The target is a DUF3805 domain-containing protein from Bacteroidota.

Target sequence: MKYLLITFFLLLRIGDGTKDYTSVTGLYQIQIPDTWFVEVTGKWGEQYLKKGEYKGDFDIDIRSFLKEADAKASYYELLPTFKNATLTRLNEVEVIICSGIFEEEQEYNWVFYFGKYEIWCQYKFDPKTLDEAELAEVTKSMESMTFFNIE

Starting binder sequence: MKEVEELEKALEKFEKGFDELFEELNKGDYNPEVRRLELYIFLLYRRIKRKFRKMIRELEKEEEK

None of these binders has been made or tested, and all structures and effects on binding are computed predictions.

The predicted effect of D29E on binding is null. Binder position 29 lies in a loop, and neither aspartate nor the longer glutamate keeps a lasting contact with the target. A salt bridge appears elsewhere, between binder K51 and target E103, without evident benefit. The starting design remains the parent sequence.

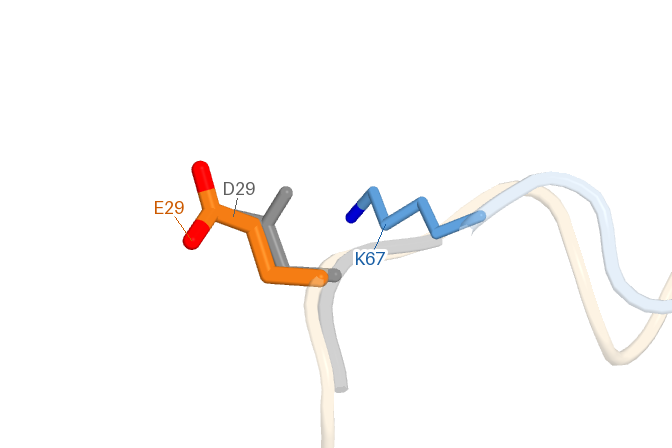
D29E near target K67, with the old side chain in gray, the new one in orange and target residues in blue. These views use one predicted model apiece and draw its polar contacts as dashes; only those that persist from model to model count as bonds in the text.

Binding with R47I+R57I is predicted to worsen. Both positions are in the binder's second helix. R47 forms a salt bridge with target E107, whereas I47 has no stable partner. Position 57 only grazes target Q47 and L49 with either side chain. The lost charge pair is the likelier cause, although the substitutions are not tested separately. Neither is kept.

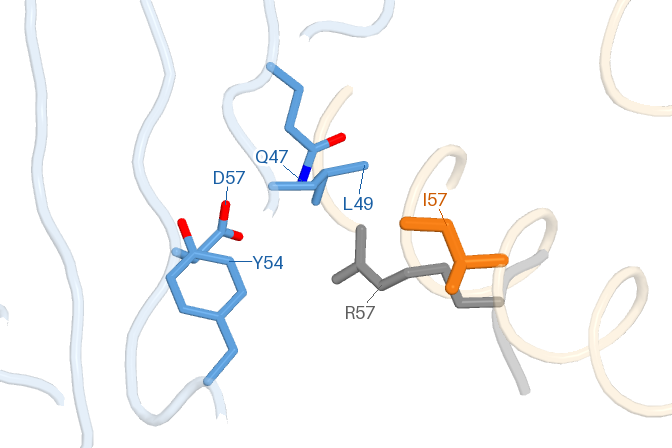
R57I with target Q47, L49, Y54 and D57.

With L43I, the binder is expected to bind the target as before. Leucine and isoleucine both rest against target W120 from the second helix, which suggests that this aromatic surface accepts either branching pattern. The parent sequence retains leucine.

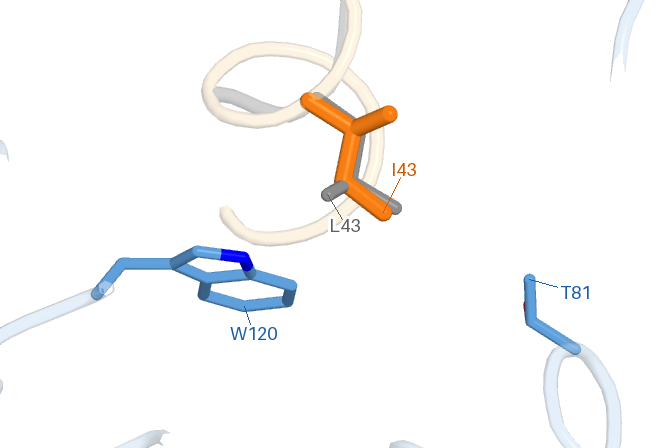
L43I with target T81 and W120.

E38F+L39G rates as a predicted loss for binding. In the parent sequence, binder E38 brushes target R63, and L39 lies against target E77, L78 and W120. The variant cannot be placed reliably on the target, so its contacts are unknown. Glycine removes a nonpolar side chain and may loosen the second helix, while phenylalanine adds bulk beside target R63. Either could contribute, and both are discarded.

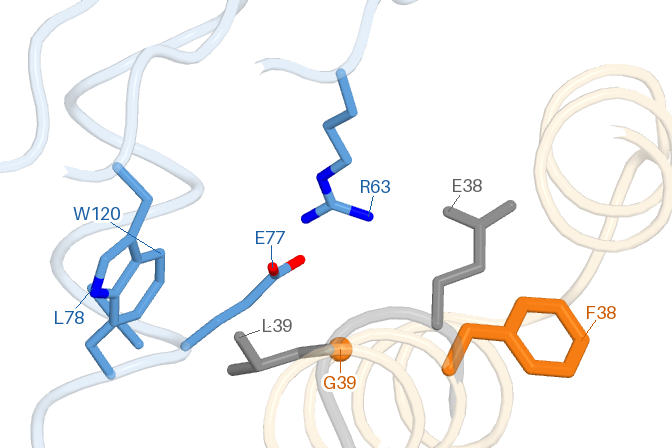
E38F+L39G with target R63, E77, L78 and W120.

K61R has a neutral computed effect on binding. This position, near the end of the binder's second helix, makes no persistent contact as lysine or arginine, and the charge is unchanged. The substitution is not carried forward.

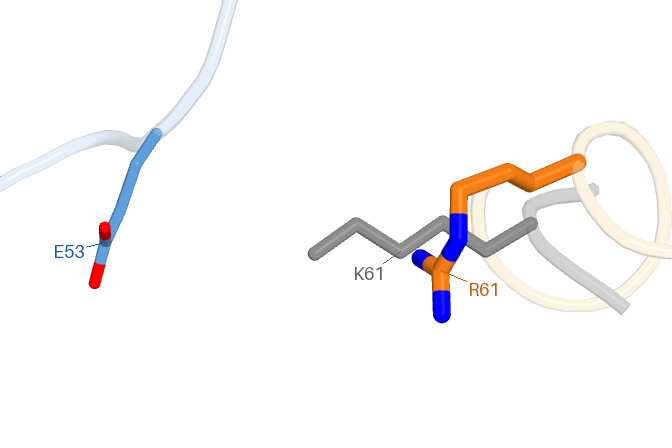
K61R near target E53.

Binding with E38S is predicted to improve. Where glutamate only skims target R63, serine forms a hydrogen bond with it. The binder's loop also engages: D29 now lies against target F65 and L66 and hydrogen-bonds to the L66 backbone. In exchange, binder F22, N26 and L39 lose packing with target R63, L66 and W120, respectively. The smaller side chain may let the binder settle differently, so the gain need not come from the serine's own bond. This variant becomes the parent sequence.

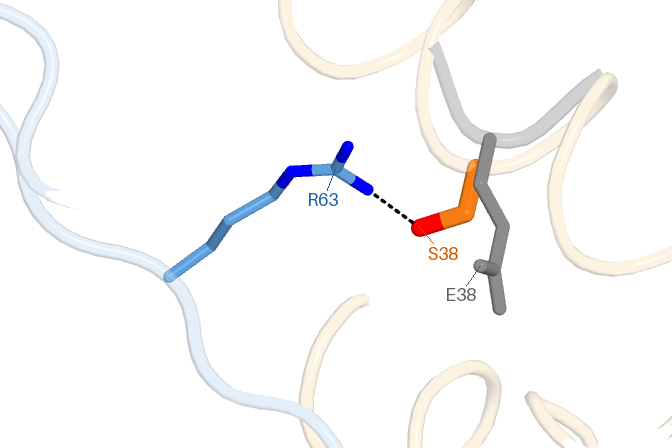
E38S with target R63.

When D29E is made in this new background, the binder is expected to bind about as readily as the parent sequence. Glutamate preserves the loop's contacts with target F65 and L66 and adds a hydrogen bond to the backbone of target K67. Binder N26 regains contact with target L66, but binder E15 and K49 lose hydrogen bonds to target G42 and T41. Either acidic residue appears to serve, and aspartate stays.

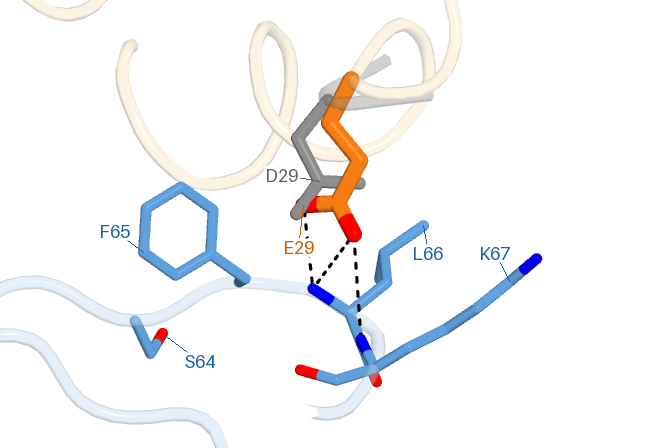
D29E with target S64, F65, L66 and K67.

R57K rates as neutral for predicted binding. In the parent sequence, binder R57 hydrogen-bonds to target Q47, leans on target L49 and pairs with target D57. Lysine trades these for a salt bridge with target E39, while binder R50 picks up target D57. The acidic residues on these strands seem to offer a positive side chain alternative partners. Arginine is retained.

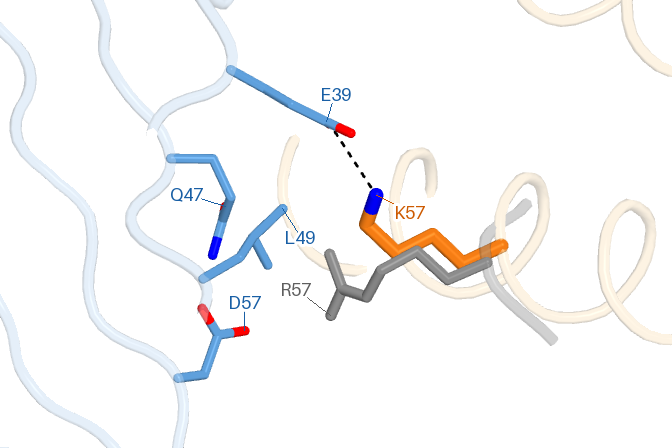
R57K with target E39, Q47, L49 and D57.

The predicted effect of L39A on binding is unfavorable. Binder L39 fits against target R63 and the helical residues E77 and L78, but alanine scarcely reaches even R63. The hydrogen bond from binder S38 to target R63 also disappears, and contacts gained elsewhere do not compensate. Because alanine suits a helix, the loss probably reflects missing nonpolar bulk, which would also fit the earlier glycine variant. L39 stays.

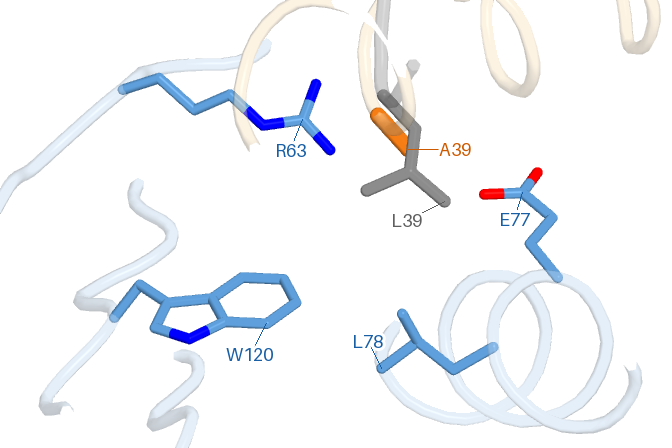
L39A with target R63, E77, L78 and W120.

Binding with R53L improves in the prediction. Both side chains sit against target T41 from the second helix, and the arginine has no salt bridge to lose. Binder R50 gains packing with target D59, while several contacts lapse, including the bond between binder S38 and target R63. The contacts do not clearly explain the gain, though leucine may cover the threonine without the cost of partly burying a charge. R53L joins the parent sequence.

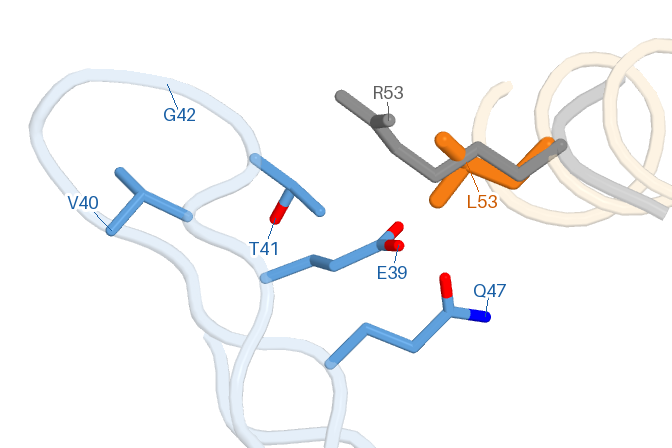
R53L with target E39, V40, T41, G42 and Q47.

With R50L+K54R, the binder is predicted to bind the target more readily. Binder R50 pairs with target D59 and hydrogen-bonds to target Q122, but it also sits close to the like charge of target K124. Leucine gives up these interactions and rests against target D57. One helical turn along, R54 keeps the lysine's salt bridge with target E105 and adds one with target D57. Relief of repulsion and the new charge pair are both plausible causes, and their shares cannot be separated. Both substitutions are carried forward.

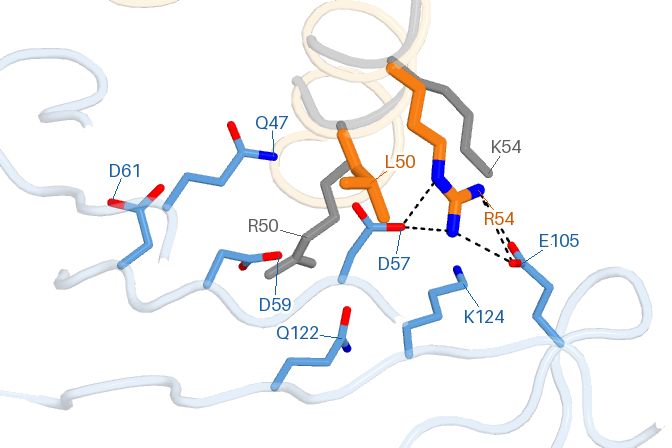
R50L+K54R with target Q47, D57, D59, D61, E105, Q122 and K124.

R35L rates as a large predicted loss for binding. From the early part of the second helix, R35 hydrogen-bonds to target S74 and lies along target E77, forming a salt bridge with it. Leucine can make neither polar interaction and contacts target F65 instead, while binder D29 loses its F65 contact and its bond to the target L66 backbone. Binder R36 takes over the pairing with target E77 without rescuing the variant, which suggests that the placement of the arginine matters as well as its charge. R35 is retained.

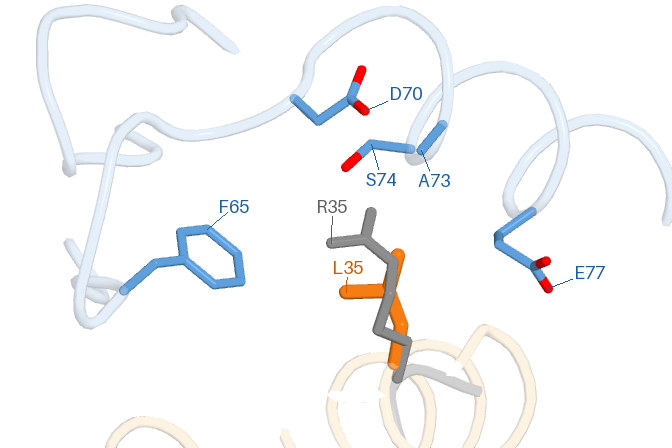
R35L with target F65, D70, A73, S74 and E77.

The computed effect of N26D+L53A on binding is strongly unfavorable. N26, in the binder's first helix, hydrogen-bonds to the backbone and side chain of target S64. Aspartate lacks the amide donor and only skirts target residues 63 to 66, and binder D29 also loses its hold on target F65 and L66. At the other end of the interface, L53 covers target T41 and Q47, whereas alanine makes just marginal contact with Q47. Both sites are disrupted, so neither substitution can be blamed alone, and neither is kept.

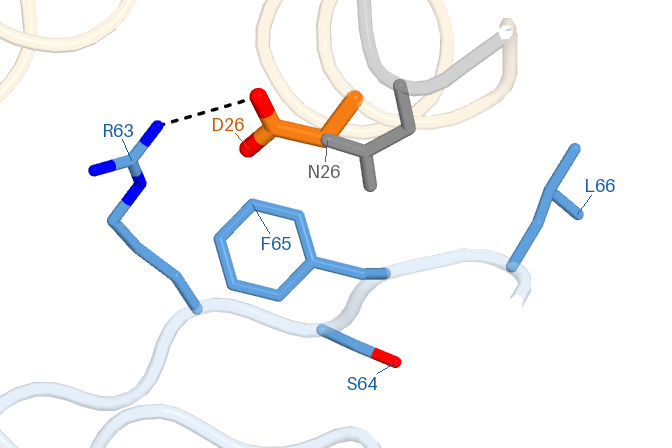
N26D with target R63, S64, F65 and L66.

Binding with D29V+Y45K is expected to worsen. Valine cannot reproduce the aspartate's hydrogen bond to the target L66 backbone and keeps only a glancing contact with target F65. In the second helix, K45 forms a salt bridge with target D61, which the tyrosine hardly reaches. However, binder R46 loses its own bridge to that residue, and binder E15 comes close to its negative charge. The variant seems to sacrifice a loop contact for a mere exchange of charge partners, though neither substitution is isolated. The parent sequence is unchanged.

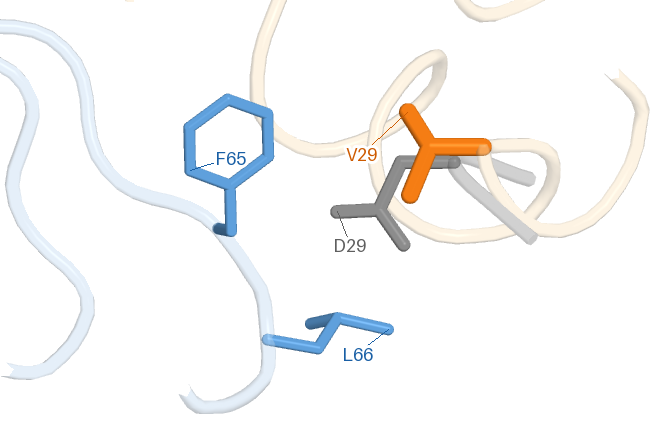
D29V with target F65 and L66.

With F42W, the binder is predicted to bind much as before. Binder F42, in the second helix, lies against target R63 and W120, and the larger indole extends this contact to target D61 and I62. The salt bridge between binder R46 and target D61 is lost, possibly offsetting the added surface. Phenylalanine stays.

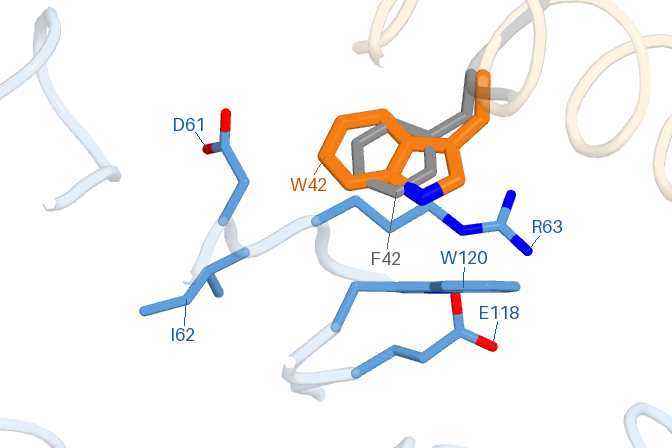
F42W with target D61, I62, R63, E118 and W120.

E15N+N26K rates as a predicted gain for binding. Both positions are in the first helix. E15 only brushes target T41 and G42, whereas the neutral asparagine hydrogen-bonds to the T41 backbone. K26 gives up the bond to the target S64 backbone but still bonds to that serine, and its long side chain lies along target F65 and L66. Like asparagine, and unlike aspartate, lysine can donate a hydrogen bond. Binder F42 and R46 gain packing with target D61, while binder S38 and R46 lose bonds to target R63 and D59, respectively. Either substitution may account for the gain, and both are kept.

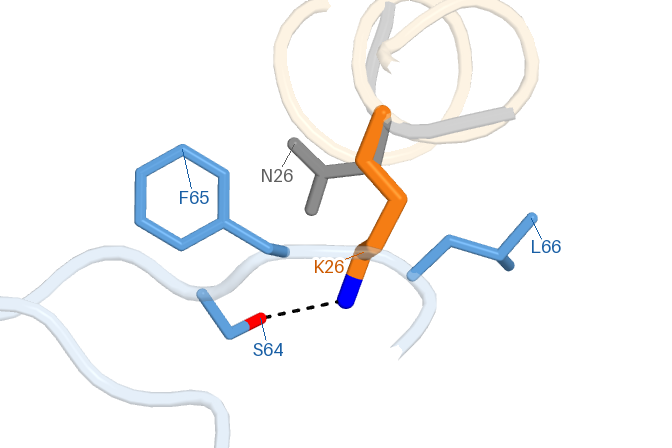
N26K with target S64, F65 and L66.

This variant is the best overall and carries E15N, N26K, E38S, R50L, R53L and K54R. It is predicted to bind far better than the starting design, and its interface is modelled with confidence.

Final binder sequence: MKEVEELEKALEKFNKGFDELFEELKKGDYNPEVRRLSLYIFLLYRRIKLKFLRMIRELEKEEEK

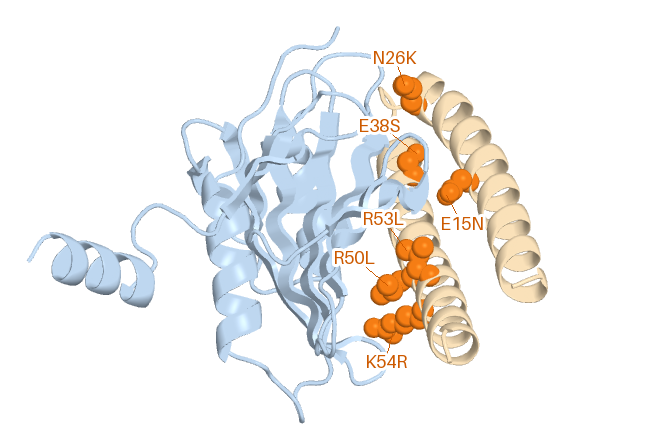
The final complex, with the target in pale blue, the binder in pale orange and side chains that differ from the start as orange spheres.

For this target, the predictions favor a second helix with nonpolar side chains flanked by well-placed positive charges. The clearest single-position requirements are arginine at binder position 35, facing target S74 and E77, and a leucine-sized residue at 39, against target E77 and L78. An aromatic residue at 42 and leucine or isoleucine at 43 cover target W120. Leucine is preferred to arginine at 53, over target T41, and serine to glutamate at 38, although the serine's hydrogen bond does not persist.

The favored design meets the target's acidic residues with basic ones: binder R46 and K49 at target D61, R47 at E107, K51 at E103, R54 at D57 and E105, and R57 at E39. Not all of these are tested individually. Leucine at 50 is favored in combination with R54. From the first helix and loop, the predictions favor asparagine at 15, a hydrogen-bond donor at 26 for target S64, and an acidic residue at 29 for the target L66 backbone.

The changes to avoid are replacing R35 with leucine and shrinking L39. On the weaker evidence of paired substitutions, the predictions also disfavor aspartate at 26, valine at 29, alanine at 53 and removal of the charge at 47.